# Nanobody mutations against a YgjP-like metallopeptidase domain-containing protein

Target, from Rhodospirillales: MPLDSRIPSHLTFEGREVPLELRVSPRARRLSLRLDPGRGGLVLTLPEGLPVARGLDFVERQSGWIAGRLAQLPPRVPFADGAVLPILGADHQIRHAPWARAAVWQDGGLLWVSGAAEHLPRRVTDWLKSEARRQVARRAREKAAGLPALAETRRIRQLGRIAVRETTSRWGSCTARGDLSFCWRLVLAPEAVLDYVVAHEVAHLAHLDHSPAFWRLCRQLTGEADRSRDWLRHHGMRLQRFG

Starting nanobody: EVQLLESGGGEVQPGGSLRLSCAASGFTGSIDLMSWYRQAPGKQREWVSTITRGGSTAYAESVKGRFTISRDNAKNTLYLQMSSLRAEDTAVYYCAALVPSSGPPFEGALIFELYWGQGTLVTVKP

The binder's CDR3 pairs backbone to backbone with a target strand, making hydrogen bonds to Arg29, Leu31, Leu33 and Leu35. Binder side chains also reach the target helix bearing Phe58, Arg61 and Trp65. Numbering is sequential along each chain, with no antibody scheme. All structures and binding effects here, however plausible, are computed rather than measured.

## Aspartate 32 to tryptophan, leucine 98 to isoleucine, alanine 109 to tryptophan, leucine 114 to aspartate

Honestly, this mutant looks like a step backward in predicted binding. It has no reliable pose, so its contacts are unknown. Losing binder Asp32's salt bridge with target Arg61 may hurt, as may putting tryptophan where a small alanine meets target Arg34.

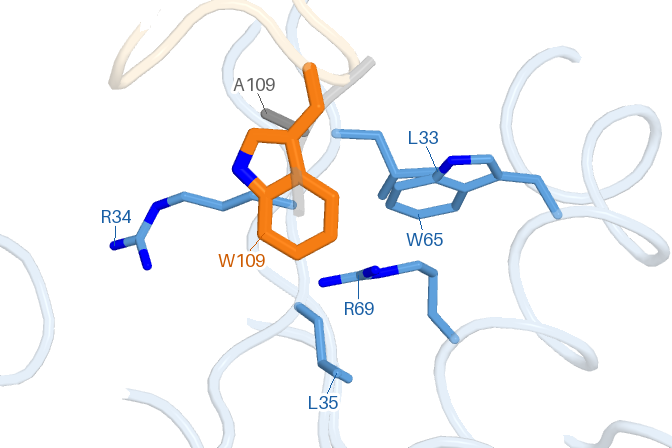
Alanine 109 to tryptophan, overlaid on the earlier pose near target Arg34 and Trp65, with the old side chain gray, the new orange and target residues blue. Each close-up shows one of several predicted models, with close polar atoms joined by dashes; the text counts only contacts that most of the models share.

## Aspartate 32 to valine, leucine 110 to tyrosine

These two mutations: a worse predicted binder. The mutant cannot be placed with confidence. Valine cannot keep the salt bridge to target Arg61, and tyrosine may be too large for leucine's place among target Leu33, Gln62 and Trp65.

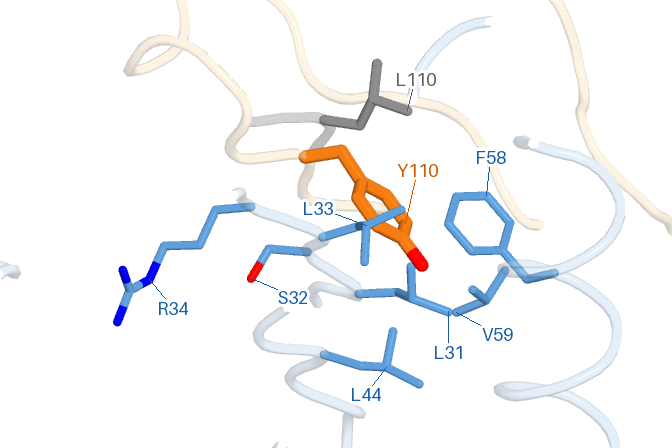
Leucine 110 to tyrosine, overlaid on the earlier pose near target Leu33 and Phe58.

## Alanine 109 to isoleucine, glutamate 113 to arginine

Relative to the incumbent, still the starting design, this mutant is expected to bind worse. Its pose is uncertain. Binder Glu113 originally forms a salt bridge with target Arg30, so reversing the charge plausibly turns attraction into repulsion. Isoleucine may also crowd target Arg34.

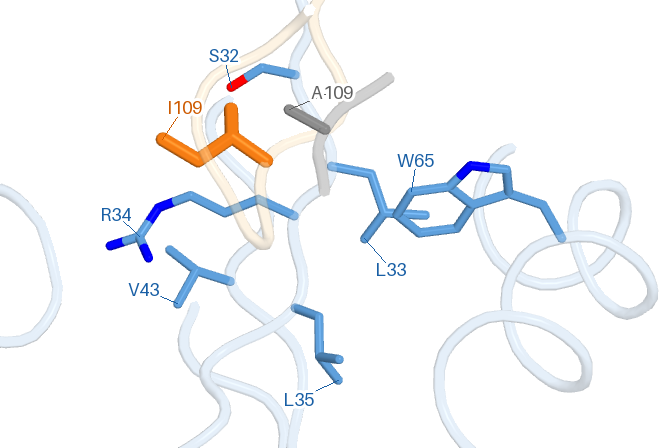
Alanine 109 to isoleucine, overlaid on the earlier pose near target Arg34.

## Serine 101 to aspartate, glutamate 107 to proline

In a word, the prediction is better, and by a wide margin. Binder Glu107 rests against target Arg233, whereas Pro107 contacts target Trp171, Gly236 and Met237 and hydrogen-bonds through its backbone to Arg69. Binder Asp101 only grazes target His210, where serine has no steady partner.

The backbones of binder Ser102 and Gly103 gain hydrogen bonds to target Arg229, though binder Leu110 loses its packing against target Leu33. Proline may stiffen the loop against a nonpolar patch, but neither mutation is tested alone. This mutant becomes the incumbent.

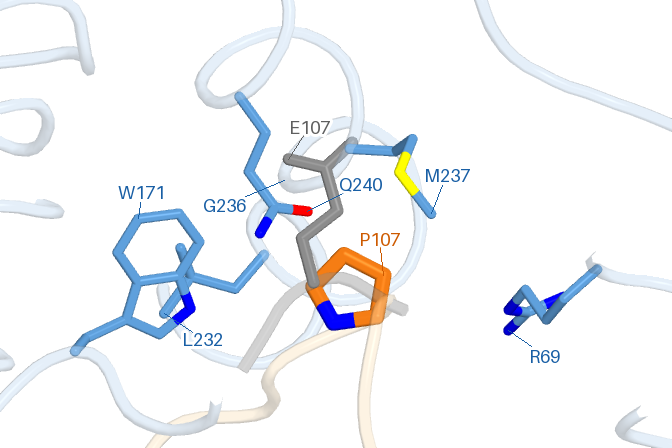
Glutamate 107 to proline near target Arg69, Trp171 and Met237, with the old binder overlaid on the new pose.

## Proline 105 to phenylalanine, leucine 110 to phenylalanine

Frankly, this mutant looks like a large step backward in modelled binding. The pose changes. Binder residue 105 leaves target Arg229, Leu232 and Arg233 for the patch around Tyr196 and His200. Binder residue 110 abandons target Gln62 and Trp65, and its backbone bond shifts from target Leu33 to Leu35. The rings may not fit the incumbent's arrangement.

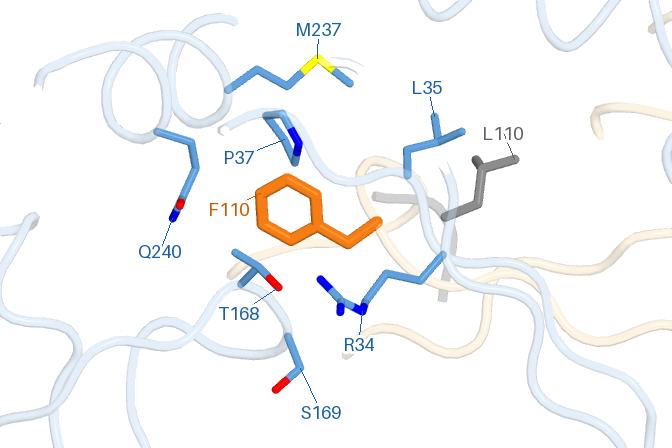
Leucine 110 to phenylalanine, with target Leu35, Pro37 and Met237.

## Proline 105 to alanine, glycine 108 to tyrosine

This pair: a worse binder, as computed. Binder Ala105 keeps the backbone bond to target Trp171 but loses proline's packing, and binder Ser102 and Gly103 let go of target Arg229. Binder Tyr108 adds contacts, including a hydrogen bond to target Gln240, that apparently fail to compensate.

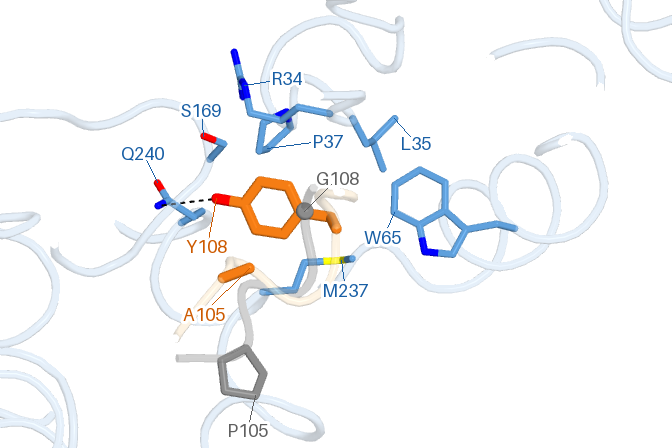
Glycine 108 to tyrosine and proline 105 to alanine, with target Leu35, Met237 and Gln240.

## Leucine 98 to aspartate, phenylalanine 106 to glycine

Against the incumbent, this mutant is predicted to bind far worse. No dependable pose emerges. Aspartate would put a charge where leucine meets nonpolar target Leu31 and Phe58, while glycine removes the ring lying along target Thr168 through Trp171. Either could be costly.

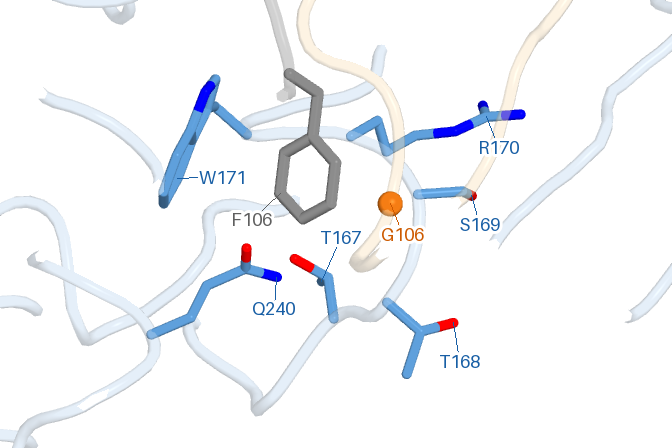
Phenylalanine 106 to glycine, overlaid on the earlier pose near target Thr168 through Trp171.

## Phenylalanine 106 to glutamate, glycine 108 to aspartate, alanine 109 to tryptophan, phenylalanine 112 to glutamine

Summed up briefly, predicted binding is much worse. The new contacts are unresolved, but polar side chains replace binder rings that lie against target Trp171 and Phe58, probably sacrificing hydrophobic packing at both places.

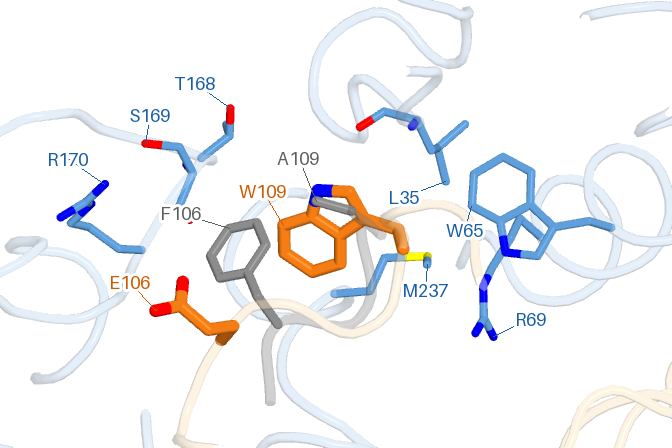
Alanine 109 to tryptophan and phenylalanine 106 to glutamate, with target Trp65, Ser169 and Arg170.

## Aspartate 101 to glutamate, serine 102 to lysine, isoleucine 111 to valine, leucine 114 to isoleucine

Honestly, this mutant looks like a wash in the predictions. Binder Glu101 forms salt bridges with target Arg30 and Arg170, but binder Lys102 lacks serine's contacts with target Trp215 and Arg229. The two conservative mutations retain their old partners and touch further neighbours. Gains and losses may cancel, and the incumbent stays.

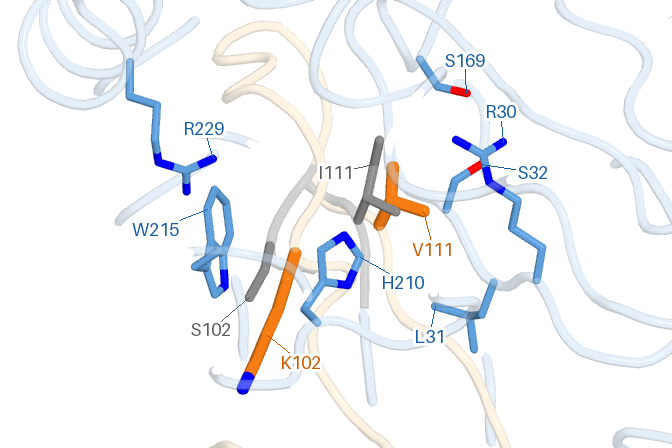
Serine 102 to lysine and isoleucine 111 to valine, with target Arg30 and His210.

## Proline 105 to glutamine, glycine 108 to tryptophan, isoleucine 111 to glutamine, phenylalanine 112 to isoleucine

These four mutations: a far worse predicted binder. Without a trustworthy pose, the cause is unclear. Candidates include the loss of proline's rigidity, added bulk beside target Leu35 and removal of the ring against target Phe58.

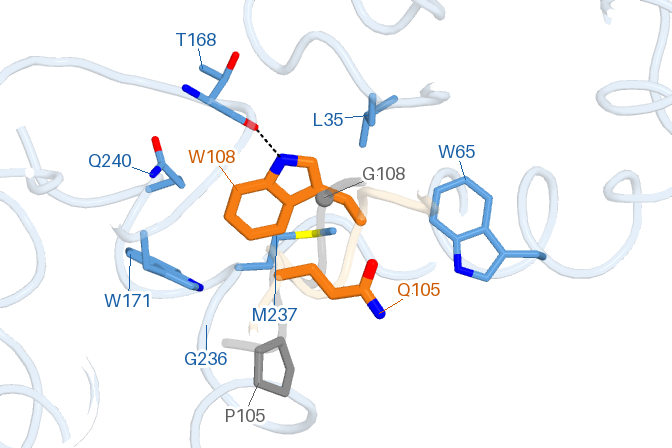
Glycine 108 to tryptophan and proline 105 to glutamine, with target Leu35 and Trp171.

## Threonine 50 to tyrosine, phenylalanine 112 to tyrosine

Relative to the incumbent, this mutant is expected to bind better. Binder Tyr112 preserves phenylalanine's backbone bond with target Leu31 and its packing against target Phe58. In CDR2, binder Tyr50 brushes target Asp57 and Arg61, where threonine makes no lasting contact. These small differences do not clearly explain the gain. Both mutations carry forward.

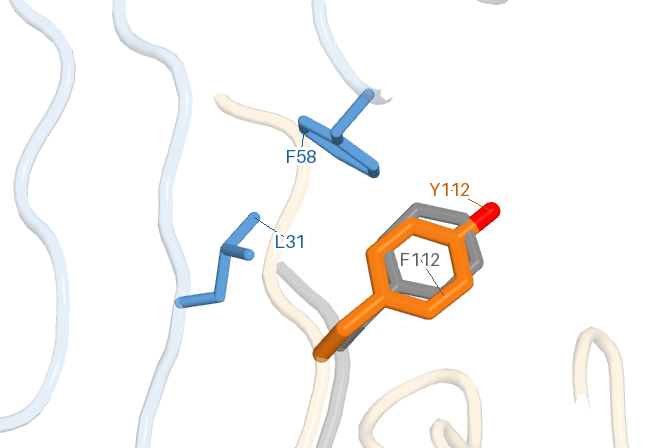
Phenylalanine 112 to tyrosine, with target Leu31 and Phe58.

## Glycine 103 to serine, proline 104 to glutamine, alanine 109 to serine, leucine 110 to serine

In two words, the computed outcome is far worse. The mutant finds no convincing pose. In the incumbent, binder Pro104 sits against target Trp171, Tyr196, Val197 and His200, and binder Leu110 against target Trp65. Polar replacements probably suit these largely nonpolar surfaces poorly.

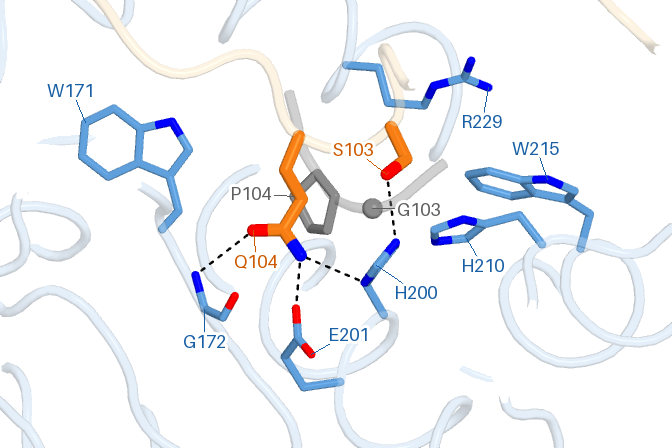
Proline 104 to glutamine and glycine 103 to serine, with target Trp171, His200 and Arg229.

## Leucine 33 to tyrosine, proline 104 to phenylalanine

Frankly, this mutant looks like a setback for predicted binding. Binder Leu33 hardly reaches target Arg61, whereas Tyr33 leans on target Phe58 and Arg61 and hydrogen-bonds to Gln62. Binder Phe104 keeps proline's partners and adds target Leu232. However, binder Leu98 loses target Phe58, and binder Thr28 and Ser102 lose contacts with target His210, suggesting that the larger rings displace other parts of the interface.

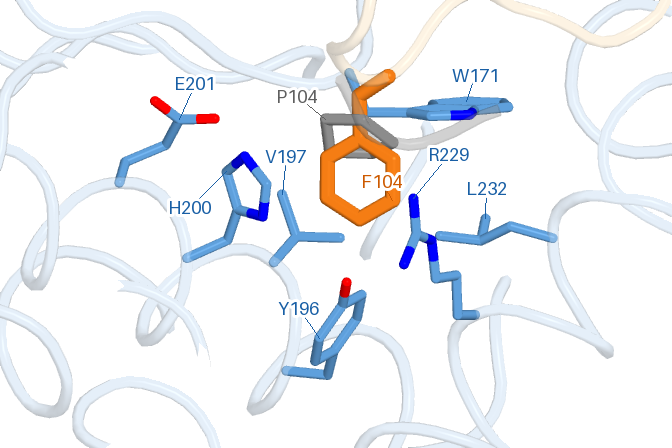
Proline 104 to phenylalanine, with target Trp171, Tyr196 and Leu232.

## Alanine 58 to tyrosine, proline 104 to leucine, proline 105 to valine, glycine 108 to asparagine

This combination: a better predicted binder. Binder Leu104 retains proline's packing and adds a backbone bond with target Trp171. Binder Asn108 keeps glycine's backbone pairing, adds hydrogen bonds to target Leu35 and Gln240, and touches Met237. These gains may outweigh the sparser contacts of binder Val105.

Binder residue 58 has no steady contact before or after, although binder Tyr50 now hydrogen-bonds to target Asp57. All four mutations are kept, with their individual contributions unknown.

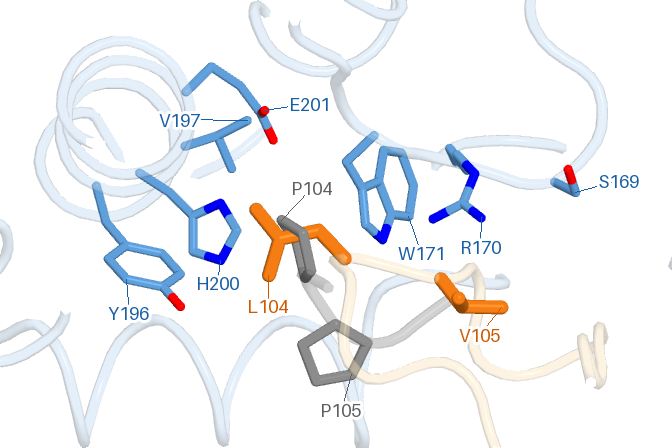
Proline 104 to leucine and proline 105 to valine, with target Trp171, Tyr196 and His200.

## What the predictions favor

The best design combines Tyr50, Tyr58, Asp101, Leu104, Val105, Pro107, Asn108 and Tyr112. It has a confidently modelled interface and is predicted to bind far better than the start.

Final sequence: EVQLLESGGGEVQPGGSLRLSCAASGFTGSIDLMSWYRQAPGKQREWVSYITRGGSTYYAESVKGRFTISRDNAKNTLYLQMSSLRAEDTAVYYCAALVPDSGLVFPNALIYELYWGQGTLVTVKP

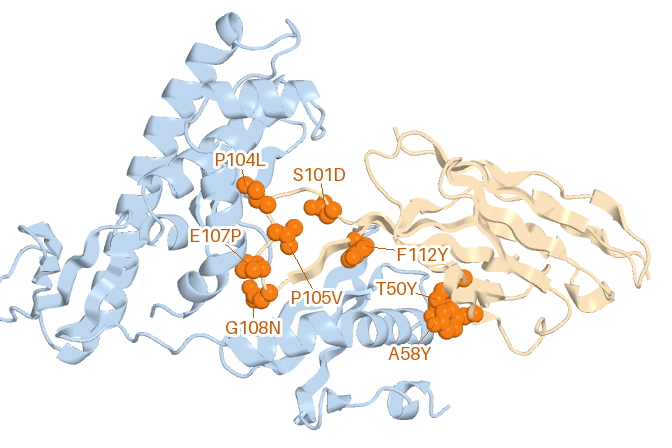
The whole final complex, with the target pale blue, the binder pale orange and side chains that differ from the start as orange spheres.

The predictions favor a CDR3 that pairs with the target strand through the backbones of binder residues 108, 110, 112 and 114. Nonpolar side chains support this pairing: binder Leu98 and an aromatic at 112 against target Phe58, binder Leu110 against target Trp65, and binder Phe106 and Pro107 nearby. Leucine or proline suits binder position 104, beside target Trp171 and Tyr196.

Favored polar groups have specific partners. Binder Asp101 and Glu113 meet target arginines, binder Asn108 meets target Gln240, and binder Tyr50 meets target Asp57 and Arg61.

The predictions discourage polar replacements at the binder's hydrophobic positions, a positive charge at 113, bulk at 109 and aromatic rings at 104, 108 or 110. Because every mutant carries several mutations, these single-position preferences remain inferences.